User: The target is the toxin ParE4 from Caulobacteraceae.

Target sequence: MSARYSNAAKRDLIAIYLDGEAMFGSRQAEAYTTGLGATVRMIGDYPLASRLRTELDLPVRVRTYKAHVIIYVIEEGGVLVLRFRHGHEDWQSDPLGGDVHKDTQ

Starting nanobody, numbered sequentially: QVQLVESGGGLVQAGDSLRLSCAASGRTDSIGAMGWFRQAPGKERERVASILWSLGVADYADSVKGRFTISRDNAKRTLYLQMNTLKPEDTAVYYCAAFRSRNLYYWGQGTQVTVSS

This is the structural model for those sequences.
């Protein structure tokens, strides 16, 4: 099953790279975002391995990679990654939101 | 130090297509994210498109989605912007940028794109 990124998820990935570059340098930021990409590919291969979170206002599936949570759904045509959220954000109350670092400008 | 050189700008008519190129040279091995920005006269510089180099993941400003495509040639260390269905409001100086961080960029000198009606 293929996996794709929403526009918000693409912005999240770029921001994660830039934050990691600033804090840890380009080698570690590259390794981290490459690892996120590999995890998304694995989600595409095993989309049902994470349970559907029906207790949330929007039913989504969730997979953790290190400091981040990958929020996705299964739709016709494959997996759609909706967001990458930092694990310590209150993503459970607002899985698609994020109020601080997803500025489109 | 990284050097960025844009090319491909020019004068075109509304509805035309144009392809911009950005050649990166110097210490490019630490550059993992790049983008295109533009600045129209009297306006602030705005982001047009960004790409994460390793994964090829790209994001676009709403004003250009479906018309513009950012892409890369990894072997040539060259970034492209394919601009289709150009409008007069796309008239601007277009800048290539390589990101060092959220707040630190390397910039090219810019290339003028003028779209007449």
């Amino acid at each position: 099953m293929s996996a794709r990124y929403s526009n918000a998820a693409k912005r999240d990935l770029i921001a994660i790279y830039l934050d990691g570059e600033a804090m840890f340098g380009s080698r570690q930021a590259e390794a981290y975002t490459t690892g996120l990409g590999a995890t998304v590919r694995m989600i595409g291969d095993y989309p049902l391995a994470s349970r559907l979170r029906t207790e949330l206002d929007l039913p989504v599936r969730v997979r953790t990679y290190k400091a981040h949570v990958i929020i996705y759904v299964i739709e016709e045509g494959g997996v759609l990654v909706l967001r990458f959220r930092h694990g310590h954000e209150d993503w459970q109350s607002d899985p698609l939101g994020g109020d601080v670092h997803k500025d489109t400008q | 130090q990284v050097q960025l050189v844009e090319s491909g700008g020019g004068l075109v008519q509304a509805g035309d297509s144009l392809r911009l190129s950005c050649a990166a040279s110097g210490r490019t091995d630490s550059i993992g994210a790049m983008g295109w920005f533009r600045q129209a006269p009297g306006k602030e510089r705005e982001r047009v498109a960004s790409i994460l180099w390793s994964l090829g993941v790209a994001d676009y400003a709403d004003s250009v989605k479906g018309r513009f495509t950012i892409s890369r040639d990894n072997a040539k260390r060259t970034l492209y912007l394919q601009m289709n269905t150009l409008k007069p409001e796309d008239t601007a100086v277009y800048y290539c940028a390589a990101f060092r961080s959220r707040n630190l960029y390397y910039w090219g000198q810019g290339t003028q794109v003028t779209v007449s009606s």

Reply: All structures and outcomes here are computed predictions, with no binding measurements behind them.

User: Is D59→N a gain-of-affinity substitution?

Reply: No, it reduces predicted affinity. D59, in the binder's CDR2, forms a salt bridge with the target's R11. Asparagine still rests against R11 but has no charge, so the likely cost is losing that bridge with nothing in return. The starting design remains the reference.

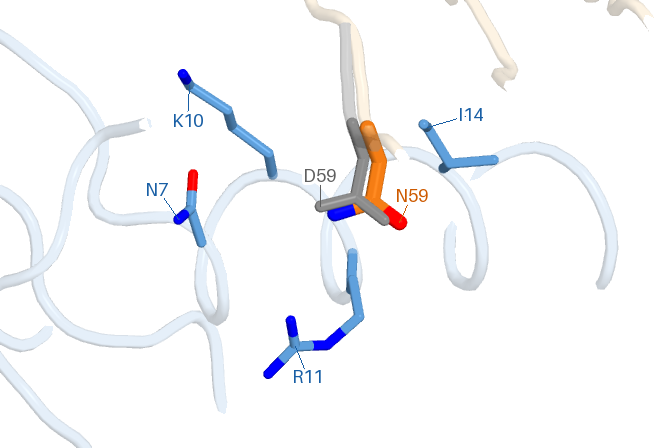
D59→N near the target's N7, K10, R11 and I14, with the old side chain gray, the new one orange and target residues blue. Only one of the repeated predictions is pictured each time, with dashes for its possible hydrogen bonds; a bond that most other predictions lack is treated as absent in the text.

User: How does the R102→H variant compare with the reference in affinity?

Reply: It matches the reference closely in the prediction. In CDR3, R102 lies against the target's L18 and forms a salt bridge with its D19. Histidine keeps L18, hydrogen-bonds to D19 and adds contact with A15, apparently an even trade. R102 stays.

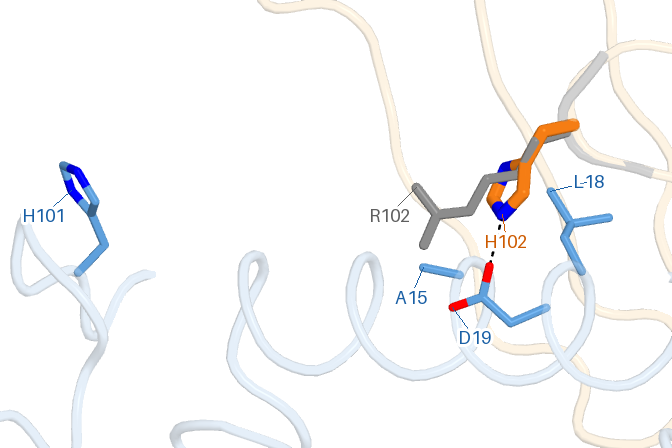
R102→H with the target's A15, L18, D19 and H101.

User: Is G32→M harmful or helpful?

Reply: Very harmful, according to the prediction. The backbone of G32, in CDR1, hydrogen-bonds to the target's Y17. With methionine, the model cannot place the binder reliably. A long side chain may obstruct that close approach, so glycine stays.

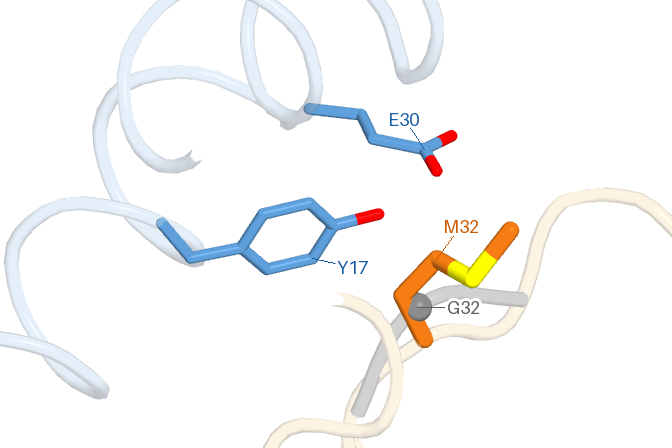
G32→M with the target's Y17 and E30.

User: Is I51→S expected to enhance or reduce affinity?

Reply: It is expected to reduce it, and is dropped. I51, in CDR2, has no consistent contact with the target, yet serine leaves the binding mode uncertain. Contacts do not explain this; perhaps the hydrophobic isoleucine supports the loop from within.

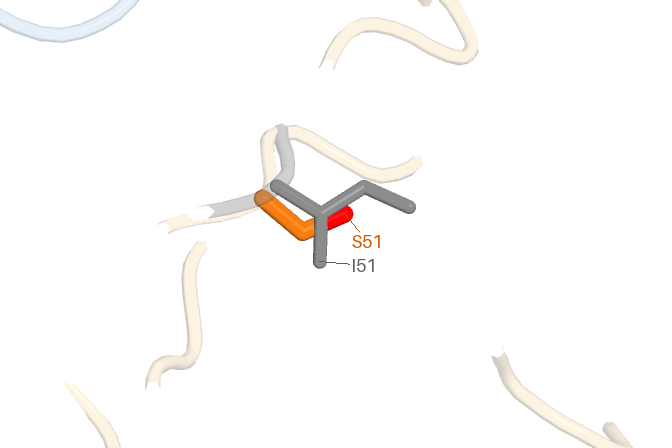
I51→S, with no target residue near enough to draw.

User: Does G32→S bring a gain in affinity?

Reply: No, predicted affinity falls sharply. Glycine's backbone bond to the target's Y17 gives way to an unsettled complex. Since serine is small, this site may have no room for a side chain, or may need a backbone shape that glycine adopts most easily. The reference is unchanged.

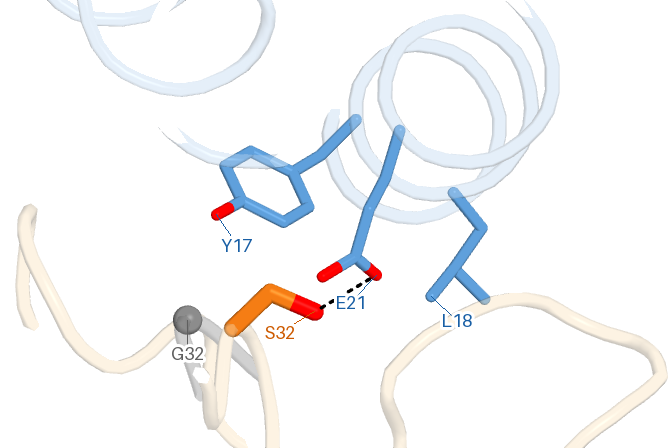
G32→S with the target's Y17, L18 and E21.

User: How does V57→I measure up against the reference?

Reply: Its predicted affinity is about the same. V57, in CDR2, sits against the target's strand residue Y5 and helical K10 and L13. Isoleucine, which also branches next to the backbone, keeps Y5 and K10 but loses L13. Its extra carbon brings no evident benefit, so valine stays.

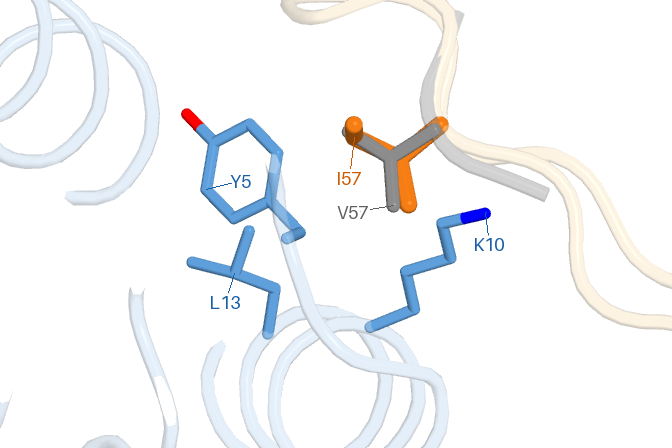
V57→I with the target's Y5, K10 and L13.

User: Does F99→P hurt or help?

Reply: It helps, going by the prediction. At this CDR3 position both phenylalanine and proline touch the target's L18, while the binder's R102 loses its own contact there. That does not account for a gain, though proline may stiffen the loop in a useful shape. This variant becomes the reference.

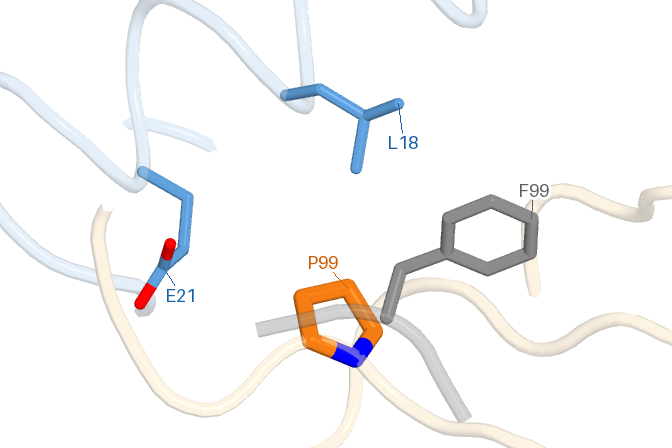
F99→P with the target's L18 and E21.

User: Should V57→P be affinity-enhancing or affinity-reducing?

Reply: It is expected to be strongly reducing. Valine rests on the target's Y5, K10 and L13, whereas proline yields no dependable arrangement. Proline removes a backbone NH and restricts the chain, which may distort this part of CDR2. V57 is retained.

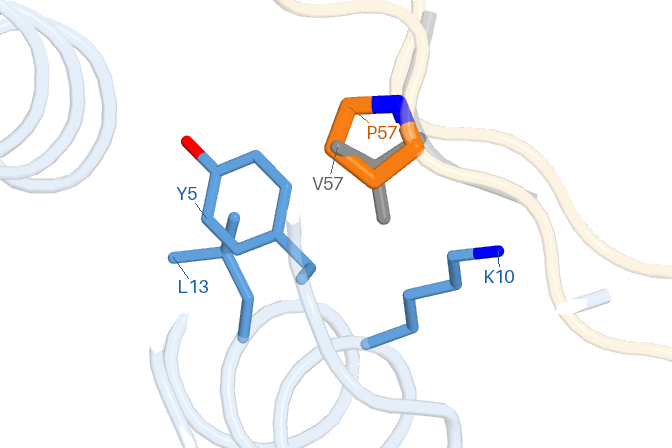
V57→P with the target's Y5, K10 and L13.

User: Is G32→V a gain-of-affinity mutation?

Reply: No, it greatly lowers predicted affinity and is discarded. The model again finds no trustworthy fit in place of glycine's backbone bond to the target's Y17. Long, small polar and branched replacements all fare badly, suggesting that the absence of a side chain is what matters.

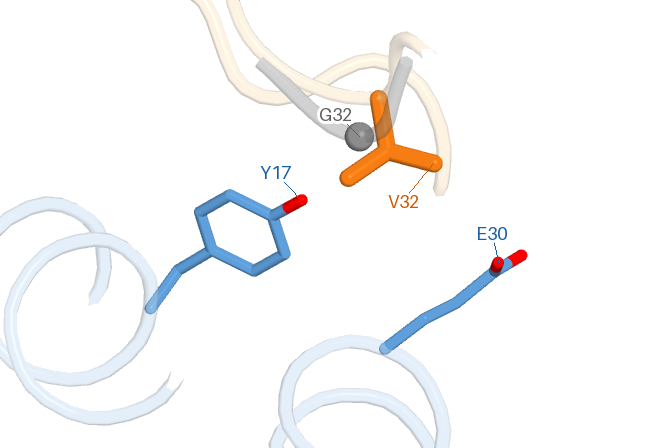
G32→V with the target's Y17 and E30.

User: How does L52→D compare with the reference?

Reply: It falls far short in predicted affinity. In the reference, L52 of CDR2 nestles against L13, I14 and Y17, a hydrophobic patch on a target helix. With aspartate, the binder's position becomes uncertain. A short, charged group is probably a poor match for that surface, and leucine stays.

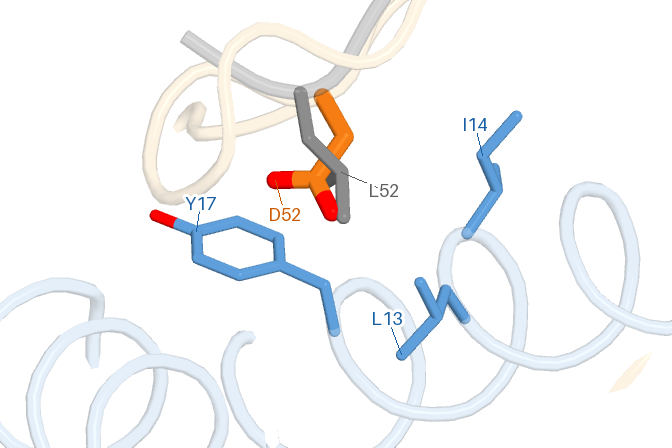
L52→D with the target's L13, I14 and Y17.

User: Is R102→I harmful or helpful?

Reply: It is predicted to be harmful. In the current reference R102 touches the target's A22, and isoleucine does too, so the contacts leave the loss unexplained. As histidine was tolerated before F99→P, this exposed-looking role may suit a polar residue better than a branched hydrophobic one. Arginine is kept.

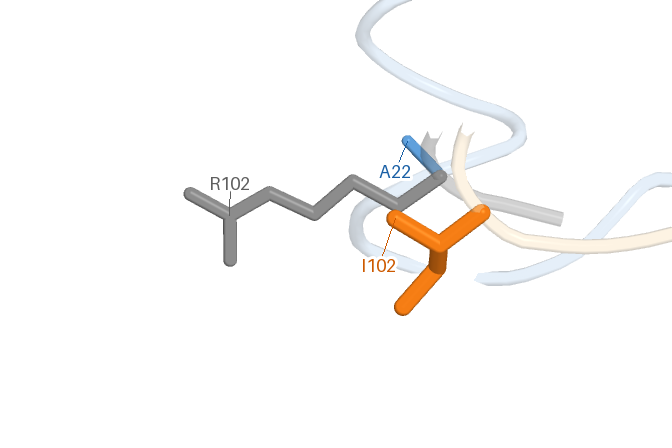
R102→I with the target's A22.

User: Is V57→L expected to raise or lower affinity?

Reply: It is expected to lower it substantially. Leucine meets the target's Y5, K10 and L13 just as valine does, so the partners offer no explanation. Valine and isoleucine both branch at the beta carbon, unlike leucine and proline, and that shape may suit the local backbone. Valine stays.

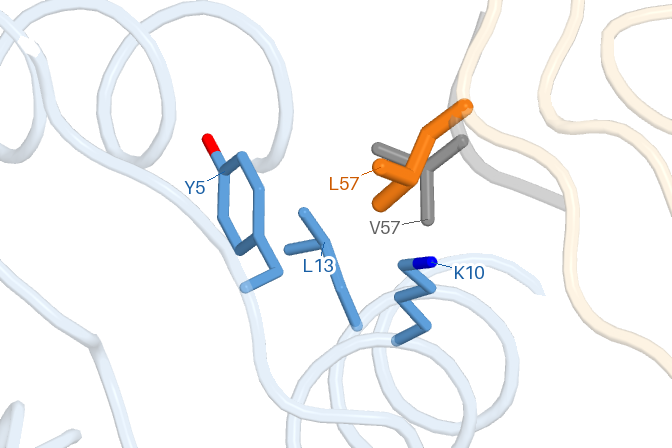
V57→L with the target's Y5, K10 and L13.

User: Does D59→Y increase affinity?

Reply: No, predicted affinity is essentially unchanged. Tyrosine gives up the salt bridge but lies against the target's R11 and N7. Elsewhere, the binder's Y60 gains a backbone hydrogen bond to N7, its R47 meets the target's D103, and its S54 meets the target's E30. The binder's K65 also no longer sits near the like-charged R11. These changes may supply the compensation that asparagine lacks, but the reference keeps D59.

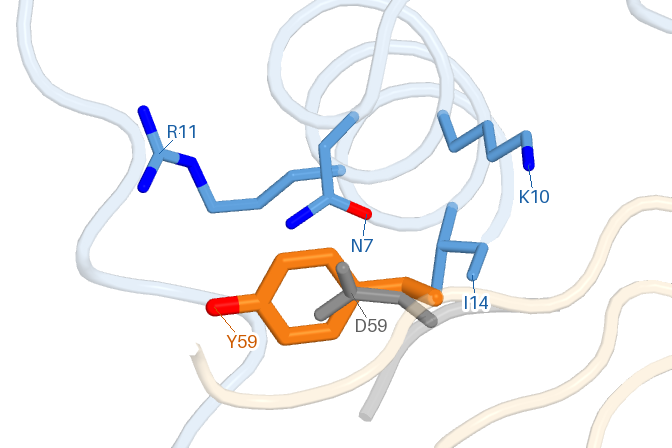
D59→Y with the target's N7, K10, R11 and I14.

User: Where does L52→W stand relative to the reference?

Reply: Far below it in predicted affinity. Leucine fits against the target's L13, I14 and Y17, but tryptophan gives no reliable complex. Hydrophobicity alone seems insufficient, and the large ring system may be too bulky. The mutation is left out.

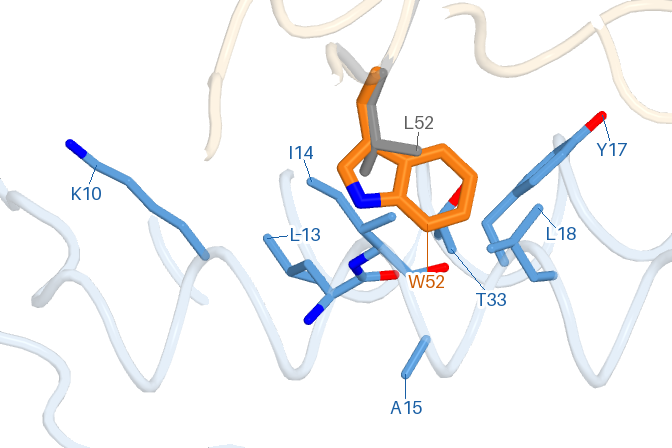
L52→W laid onto the earlier design's pose, with target residues including L13, I14, Y17 and T33.

User: Is L52→Y a hindrance or a help?

Reply: A major hindrance, the model predicts. Leucine's fit against the target's L13, I14 and Y17 again gives way to an uncertain placement. Together with aspartate and tryptophan, this suggests a site that needs both nonpolar character and moderate size. L52 remains.

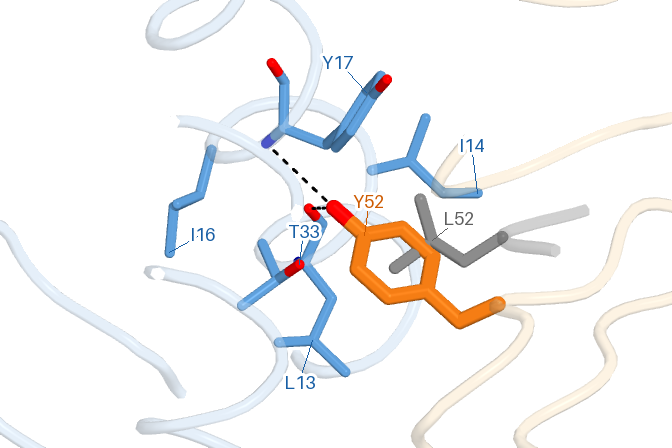
L52→Y with the target's L13, I14, I16, Y17 and T33.

User: Is S101→G expected to be affinity-enhancing or affinity-reducing?

Reply: It is expected to be enhancing. S101, in CDR3, only grazes the target's E21, whereas glycine hydrogen-bonds to it through the backbone. The binder's R102 also gains a hydrogen bond between its own backbone and that of the target's A22. Removing the side chain probably lets the loop settle closer to the helix. This step sets the new reference.

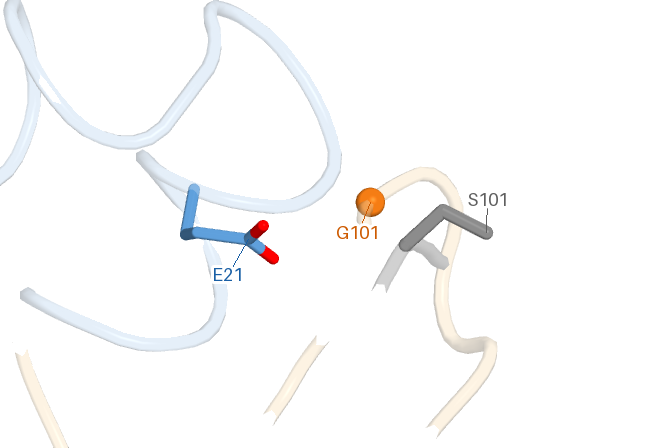
S101→G with the target's E21.

User: Which design is best overall?

Reply: The one carrying F99→P and S101→G, which is predicted to bind far better than the start and has a confidently modelled interface.

Final sequence: QVQLVESGGGLVQAGDSLRLSCAASGRTDSIGAMGWFRQAPGKERERVASILWSLGVADYADSVKGRFTISRDNAKRTLYLQMNTLKPEDTAVYYCAAPRGRNLYYWGQGTQVTVSS

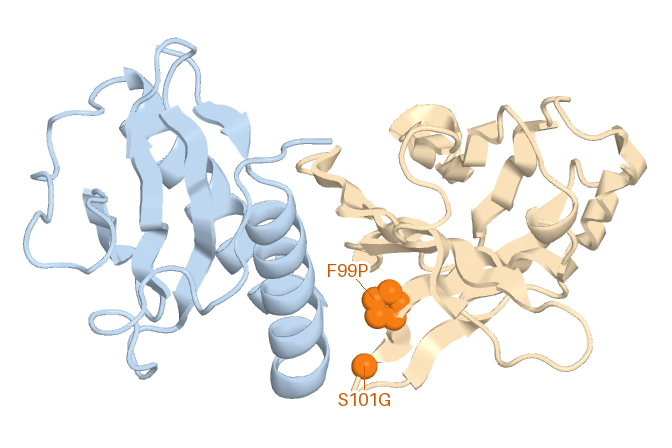
The whole final complex, with the target pale blue, the binder pale orange and side chains that differ from the start as orange spheres.

User: What does this target want from a binder?

Reply: The predictions favor a close fit along the target helix bearing L13, I14, Y17 and L18. The binder's L52 supplies a medium-sized aliphatic side chain for L13, I14 and Y17, with A33, S50 and L55 adding packing around it. G32 offers its backbone to Y17 and is best left as glycine. At the edges, the binder's S30 and S54 hydrogen-bond to the target's S26 and E30.

Binder position 57 favors valine or isoleucine against the target's Y5 and K10. Position 59 faces the target's R11 and accepts either aspartate, for a salt bridge, or tyrosine, with broader contact. In CDR3, loop shape seems to count for more than bulk: P99 rests on the target's L18 and E21, while G101 and R102 use their backbones to bond with E21 and A22.

The predictions argue against adding a side chain at binder position 32, aspartate or large aromatics at 52, and leucine or proline at 57. Serine at 51, asparagine at 59 and isoleucine at 102 carry smaller but clear predicted costs.